Interviewer: The target is a bacterial four helix bundle protein, with this sequence: MHKYRDLKVWQRAMAFTITIYHESRAWPDSEKFGLISQIRRAATSIPLNIAEGSGSSSNKDFCRFLEIALRSTYEVMTAMDIAHGLEYLSTERTDILLAEADEIAAMIVGLMKSLGWEKAARPA

The starting design is a 68-residue minibinder: SLRKLLRELSRLRDRQREILEAIAAGGGKATVEQVRDLKEAHDKYVATFARIQAREAAGETVADDPDD

Folding the sequences together gives this model.
Amino acid sequence: MHKYRDLKVWQRAMAFTITIYHESRAWPDSEKFGLISQIRRAATSIPLNIAEGSGSSSNKDFCRFLEIALRSTYEVMTAMDIAHGLEYLSTERTDILLAEADEIAAMIVGLMKSLGWEKAARPA
Amino acid sequence: SLRKLLRELSRLRDRQREILEAIAAGGGKATVEQVRDLKEAHDKYVATFARIQAREAAGETVADDPDD
Repeated sequence: MHKYRDLKVWQRAMAFTITIYHESRAWPDSEKFGLISQIRRAATSIPLNIAEGSGSSSNKDFCRFLEIALRSTYEVMTAMDIAHGLEYLSTERTDILLAEADEIAAMIVGLMKSLGWEKAARPA
Repeated sequence: SLRKLLRELSRLRDRQREILEAIAAGGGKATVEQVRDLKEAHDKYVATFARIQAREAAGETVADDPDD
């Protein structure tokens, strides 16, 4: 039984990753090892880290993987802003995709908080 | 060689795309095997990219590679 497949955030991250691959297919071939490679790597990392973290024996370890997924979500958002500035993405598509990435990020943070994560609390 | 690593990177990108397209064709529900295969391709992609970066930092270019 693979419980990560029941997580809504994982399901949305998988769908989002597929969308990113579809969106970037039309981008210039000159970007295949640049922006295309960067955004696809970051997007794929989101659901994979959620899945790997869900197999952790402790909430702390799960949160460690979720932090990686969250950073990858922000990388995708930045890459989409760059793609929009380079006119590879329309304003409308960028707004839609950024809204979904924001929601995924919020769901990751919500899950981390439910596991006892403390974003600002570092030992002094 | 750097040229070989770039070919491998392209192969792994295409492999990830193929897996994701198959997941989409099956209604968006990934099988356990598809997730495992996607993770394997992704991990290899990240490792290959790191090797390319290390060689470029050491001064290698594609122009320095022998064709093979």

What does the site offer?

Designer: A mostly helical target surface, where hydrophobic side chains such as Trp10, Met14, Ile18, Tyr21, Phe33 and Leu48 mix with charged ones such as Arg5, Lys32, Arg41 and Glu52. All structures and outcomes here come from computational prediction rather than measurement.

Interviewer: Does R13M raise, lower or preserve binding?

Designer: It raises predicted binding greatly. The starting design cannot be placed reliably, whereas Met13, in the binder's first helix, settles against target Lys32, Phe33 and Ser37. Methionine probably suits the aromatic ring while removing a positive charge beside the lysine. This becomes the parent sequence, on which further mutations are made.

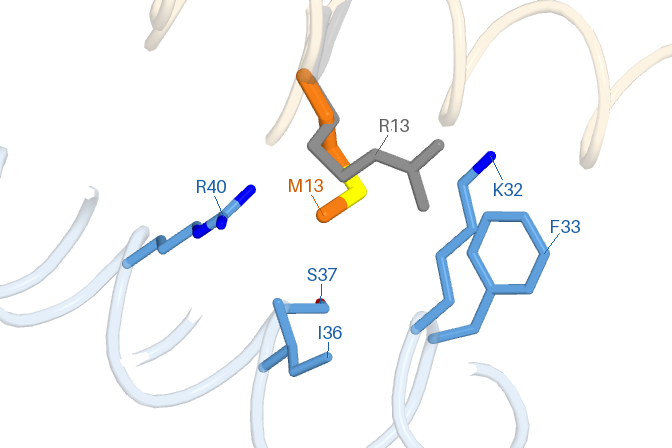
R13M beside target Lys32, Phe33 and Ser37, with the old side chain gray, the new one orange and target residues blue. Dashes in these pictures mark polar contacts in a single prediction; the text goes by what most predictions agree on, which may be fewer bonds.

Interviewer: How does S10Y+K29Q stack up against the parent sequence?

Designer: Behind it in the prediction, so neither is kept. Binder Ser10 hydrogen-bonds to target Lys32; tyrosine touches Lys32 and Phe33 without that bond. Binder Met13 also loses target Phe33, suggesting crowding. Binder loop position 29 only grazes target Arg5 either way.

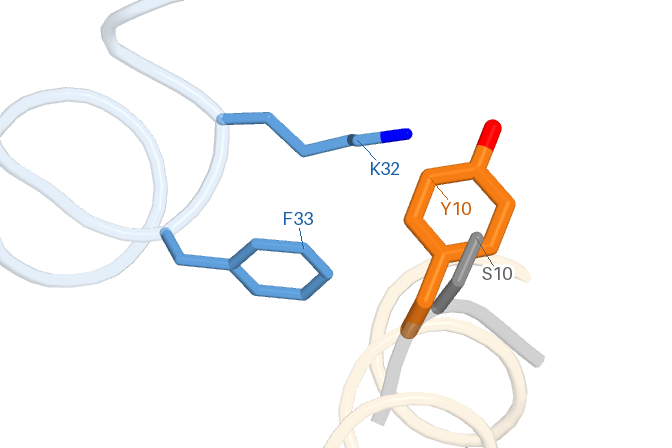
S10Y with target Lys32 and Phe33.

Interviewer: Might Q16S+L20K bind more poorly?

Designer: Yes, far poorer binding is expected, with no dependable placement. In the binder's first helix, Gln16 only brushes target Tyr21 and Thr44, but Leu20 rests on target Thr17, Ile18 and Tyr21. A charge in that largely nonpolar patch is the likelier problem.

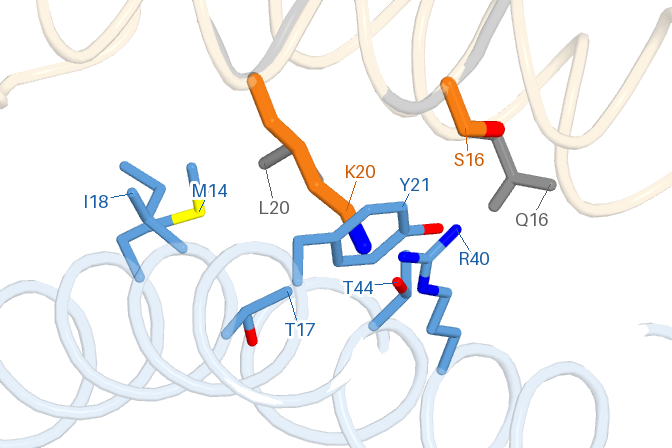
Q16S+L20K overlaid on the parent pose, near target Thr17, Ile18, Tyr21 and Thr44.

Interviewer: What is your best estimate for S10Y+A30Q?

Designer: It weakens binding greatly, by this estimate. Binder Ala30, in the loop, lies against target Trp10 and makes a backbone hydrogen bond to Arg5. Glutamine may fit poorly there, and binder Ser10 is replaced too, but the variant's placement is too uncertain to tell which matters.

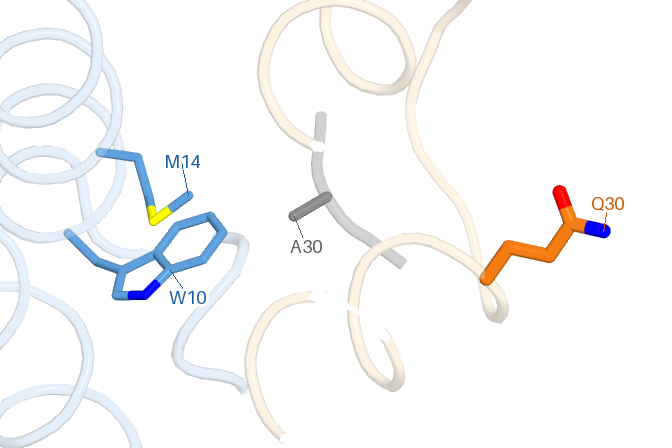
A30Q overlaid on the parent pose, near target Trp10 and Met14.

Interviewer: What does L20M+A24M do to binding?

Designer: It lowers predicted binding sharply. Both first-helix methionines keep the old target partners: Thr17, Ile18 and Tyr21 for position 20, and Ile18 for position 24. The contacts don't explain the drop, though alanine's spot may lack room for a longer side chain.

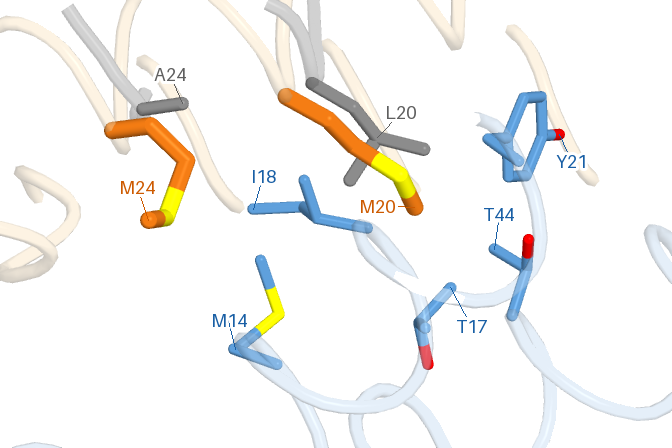
L20M+A24M with target Thr17, Ile18 and Tyr21.

Interviewer: How does S10Q+I23E compare with the parent sequence?

Designer: Far behind it as modelled, with no trustworthy binding position. Binder Ile23 lies against target Met14, a greasy partner unlikely to suit glutamate. Changing binder Ser10 may also cost the hydrogen bond to target Lys32, so the blame could be shared.

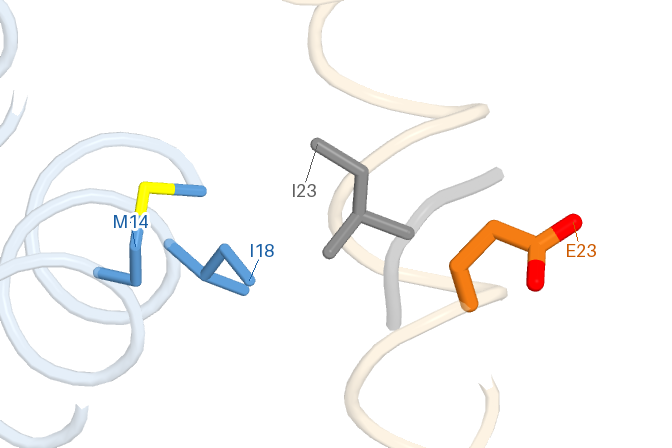
I23E overlaid on the parent pose, near target Met14 and Ile18.

Interviewer: Would you expect poorer binding from L20M+V35L?

Designer: No; predicted binding is similar, and the parent sequence stays. Binder Met20 keeps leucine's partners, while Leu35, in the second helix, adds target Leu48 to valine's contacts with Tyr4 and Trp10. Methionine thus seems tolerable at 20, which casts suspicion on A24M in the earlier pair.

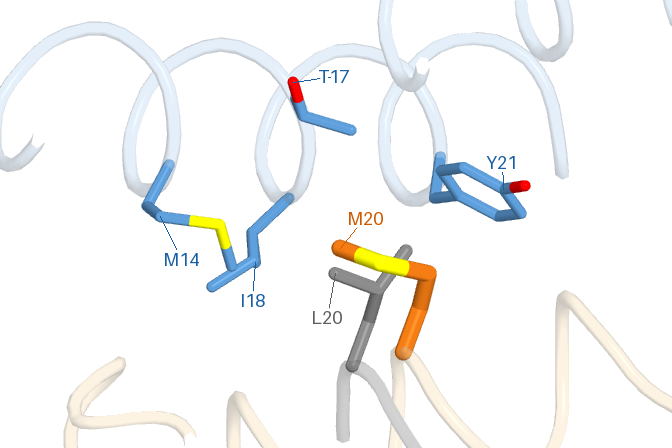
L20M with target Thr17, Ile18 and Tyr21.

Interviewer: Would you estimate that L6Y+F49D strengthens, weakens or preserves binding?

Designer: Strengthens, by this estimate, and both join the parent sequence. Binder position 6 leans on target Phe33 as either leucine or tyrosine. In the second helix, Phe49 skims target Phe33 and Ser37, while aspartate has no consistent partner. Negative charge near target Arg41 might help, but the contacts leave the gain unexplained.

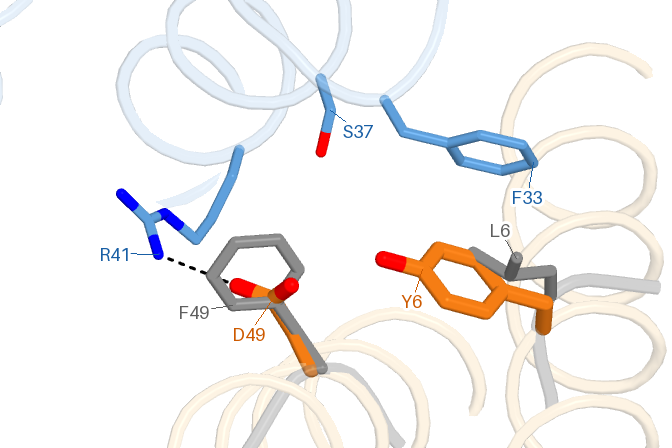
L6Y+F49D with target Phe33, Ser37 and Arg41.

Interviewer: Does L9Y+L38A raise, lower or preserve binding?

Designer: It lowers computed binding greatly. Binder Tyr9 keeps leucine's contact with target Phe33 and hydrogen-bonds to Ser37, but binder Tyr45 loses its own bond to that serine. Binder Leu38 covers target Thr44 and Leu48; alanine scarcely reaches Leu48, which binder Lys39 also loses. Thinner hydrophobic packing plausibly contributes.

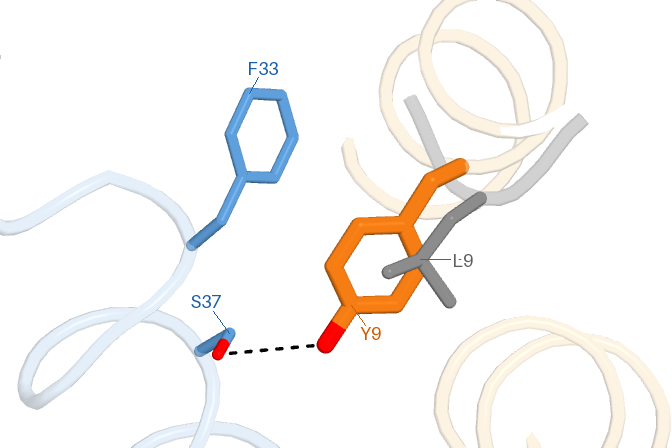
L9Y with target Phe33 and Ser37.

Interviewer: Where does H42T stand against the parent sequence?

Designer: Behind it, by prediction. His42, in the binder's second helix, spans target Thr44, Ser45 and Leu48. Threonine loses Ser45, probably because it is shorter, and its branched side chain is also less suited to a helix.

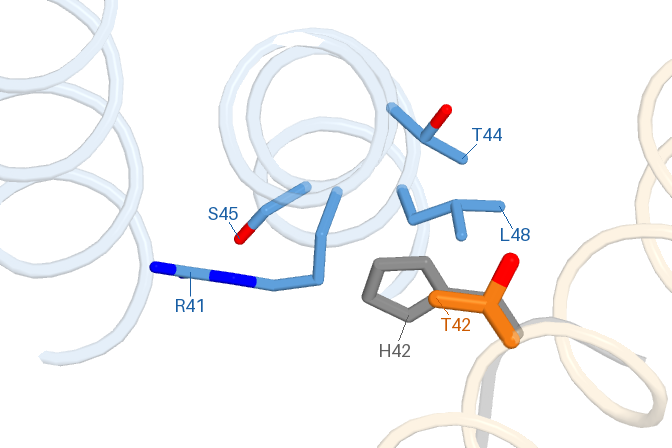
H42T with target Thr44, Ser45 and Leu48.

Interviewer: Might A30W+D49Q bind more poorly?

Designer: Yes, much poorer binding is expected. Binder Trp30 keeps alanine's contacts and reaches target Met14, but binder Ile23 loses that methionine, as though displaced by the ring. Binder Gln49 gains a hydrogen bond to target Ser37 while giving up the negative charge. Either mutation could be responsible.

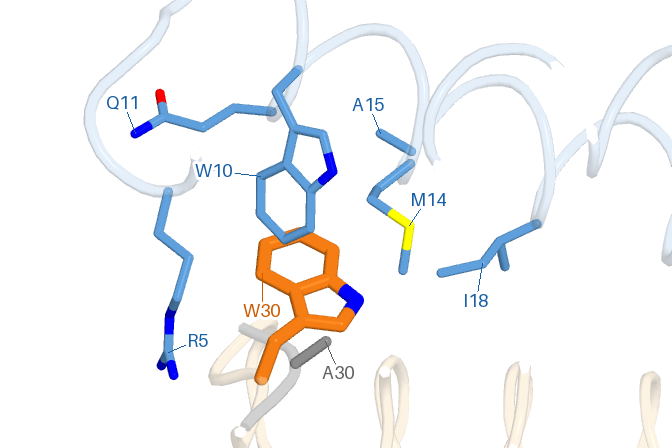
A30W with target Arg5, Trp10 and Met14.

Interviewer: Your best estimate for K29Y?

Designer: It preserves binding, by this estimate, and isn't adopted. Binder Lys29 puts a positive charge near target Arg5. Tyrosine removes it, hydrogen-bonds to that arginine's backbone and lies against target Arg5, Trp10 and Gln11. The contacts don't show why this brings no gain.

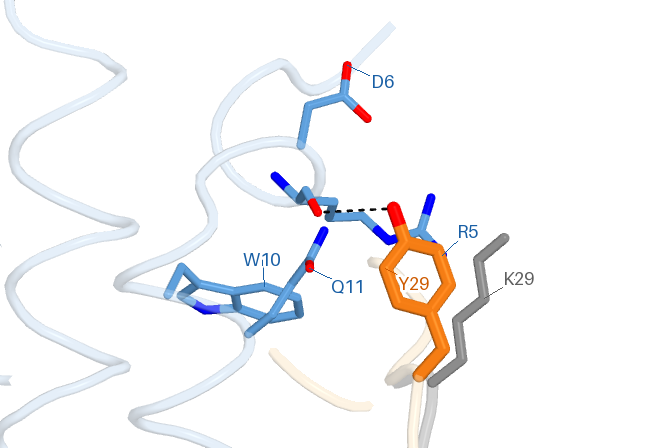
K29Y with target Arg5, Trp10 and Gln11.

Interviewer: How does I23L affect binding?

Designer: It lowers predicted binding. Binder Ile23 sits against target Met14, which leucine hardly reaches, and a new salt bridge from binder Glu21 to target Arg25 doesn't compensate. Shape seems to matter here as well as hydrophobicity.

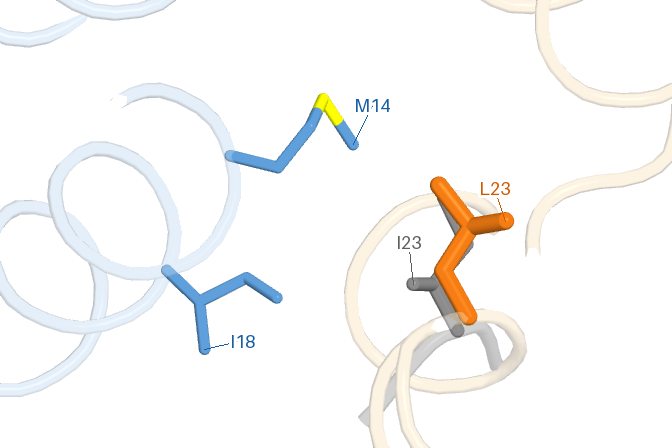
I23L with target Met14 and Ile18.

Interviewer: How does V32A+Y45D stack up?

Designer: Ahead in the prediction, so both enter the parent sequence. In the second helix, Tyr45 lies against target Arg41 and hydrogen-bonds to Ser37; aspartate instead forms a salt bridge with Arg41, which binder Asp49 now touches too. Trimming binder Val32 loosens its contact with target His2, and binder Val35 loses target Trp10. Charge pairing is the likelier benefit, though neither mutation appears alone.

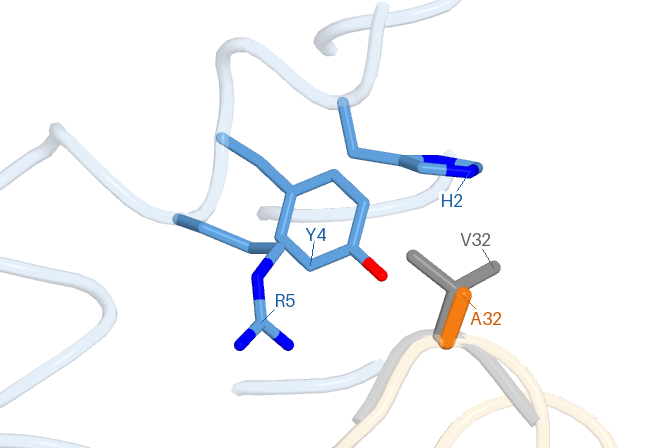
V32A with target His2, Tyr4 and Arg5.

Interviewer: Might R17E+P66D bind less well?

Designer: No; similar binding is expected, and the parent sequence stands. Binder Glu17 keeps arginine's contact with target Tyr21 and adds salt bridges to Arg25 and Arg40, perhaps too exposed to water to contribute much. Binder loop position 66 has no lasting target contact either way.

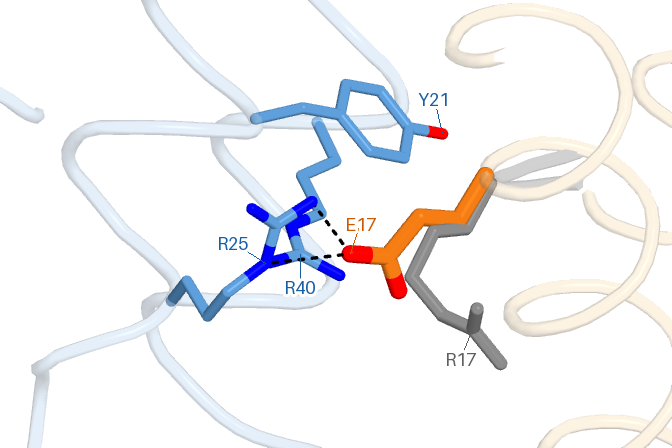
R17E with target Tyr21, Arg25 and Arg40.

Interviewer: Does Y6L+A30P strengthen, weaken or preserve binding?

Designer: Preserves it, by this estimate, so neither is carried forward. Binder Leu6 meets target Phe33 as tyrosine does, and binder Pro30 retains alanine's backbone bond to target Arg5 and contact with Trp10. This hints that F49D mattered more than L6Y earlier.

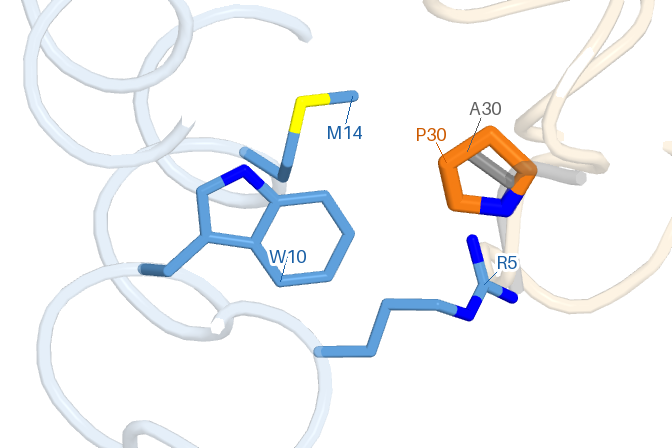
A30P with target Arg5 and Trp10.

Interviewer: Which design comes out best overall?

Designer: The one carrying R13M+L6Y+F49D+V32A+Y45D. Its modelled interface is confident, and it is predicted to bind far better than the start. Its sequence is: SLRKLYRELSRLMDRQREILEAIAAGGGKATAEQVRDLKEAHDKDVATDARIQAREAAGETVADDPDD

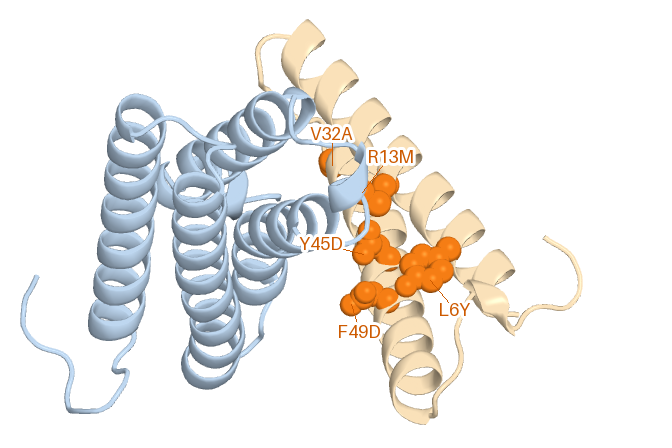
The final complex, with the target pale blue, the binder pale orange and side chains that differ from the start as orange spheres.

Interviewer: What does this target want from a binder?

Designer: Along the binder's first helix, the predictions favor methionine at 13 and hydrophobic side chains at 6 and 9 around target Phe33, with serine at 10 bonding to target Lys32. Further along, they favor leucine or methionine at 20, isoleucine at 23 and alanine at 24 against the target's Met14, Ile18 and Tyr21 patch. Loop position 30 suits compact alanine or proline beside target Trp10.

On the second helix, they favor leucine at 38 and histidine at 42 over target Thr44 and Leu48, lysine at 39 pairing with target Glu52, and aspartates at 45 and 49 facing target Arg41.

They disfavor arginine at 13, leucine at 23 and threonine at 42. Less certainly, since these come from paired mutations, they argue against charges at 20 or 23, bulk at 9, 10, 24 or 30, and shrinking position 38.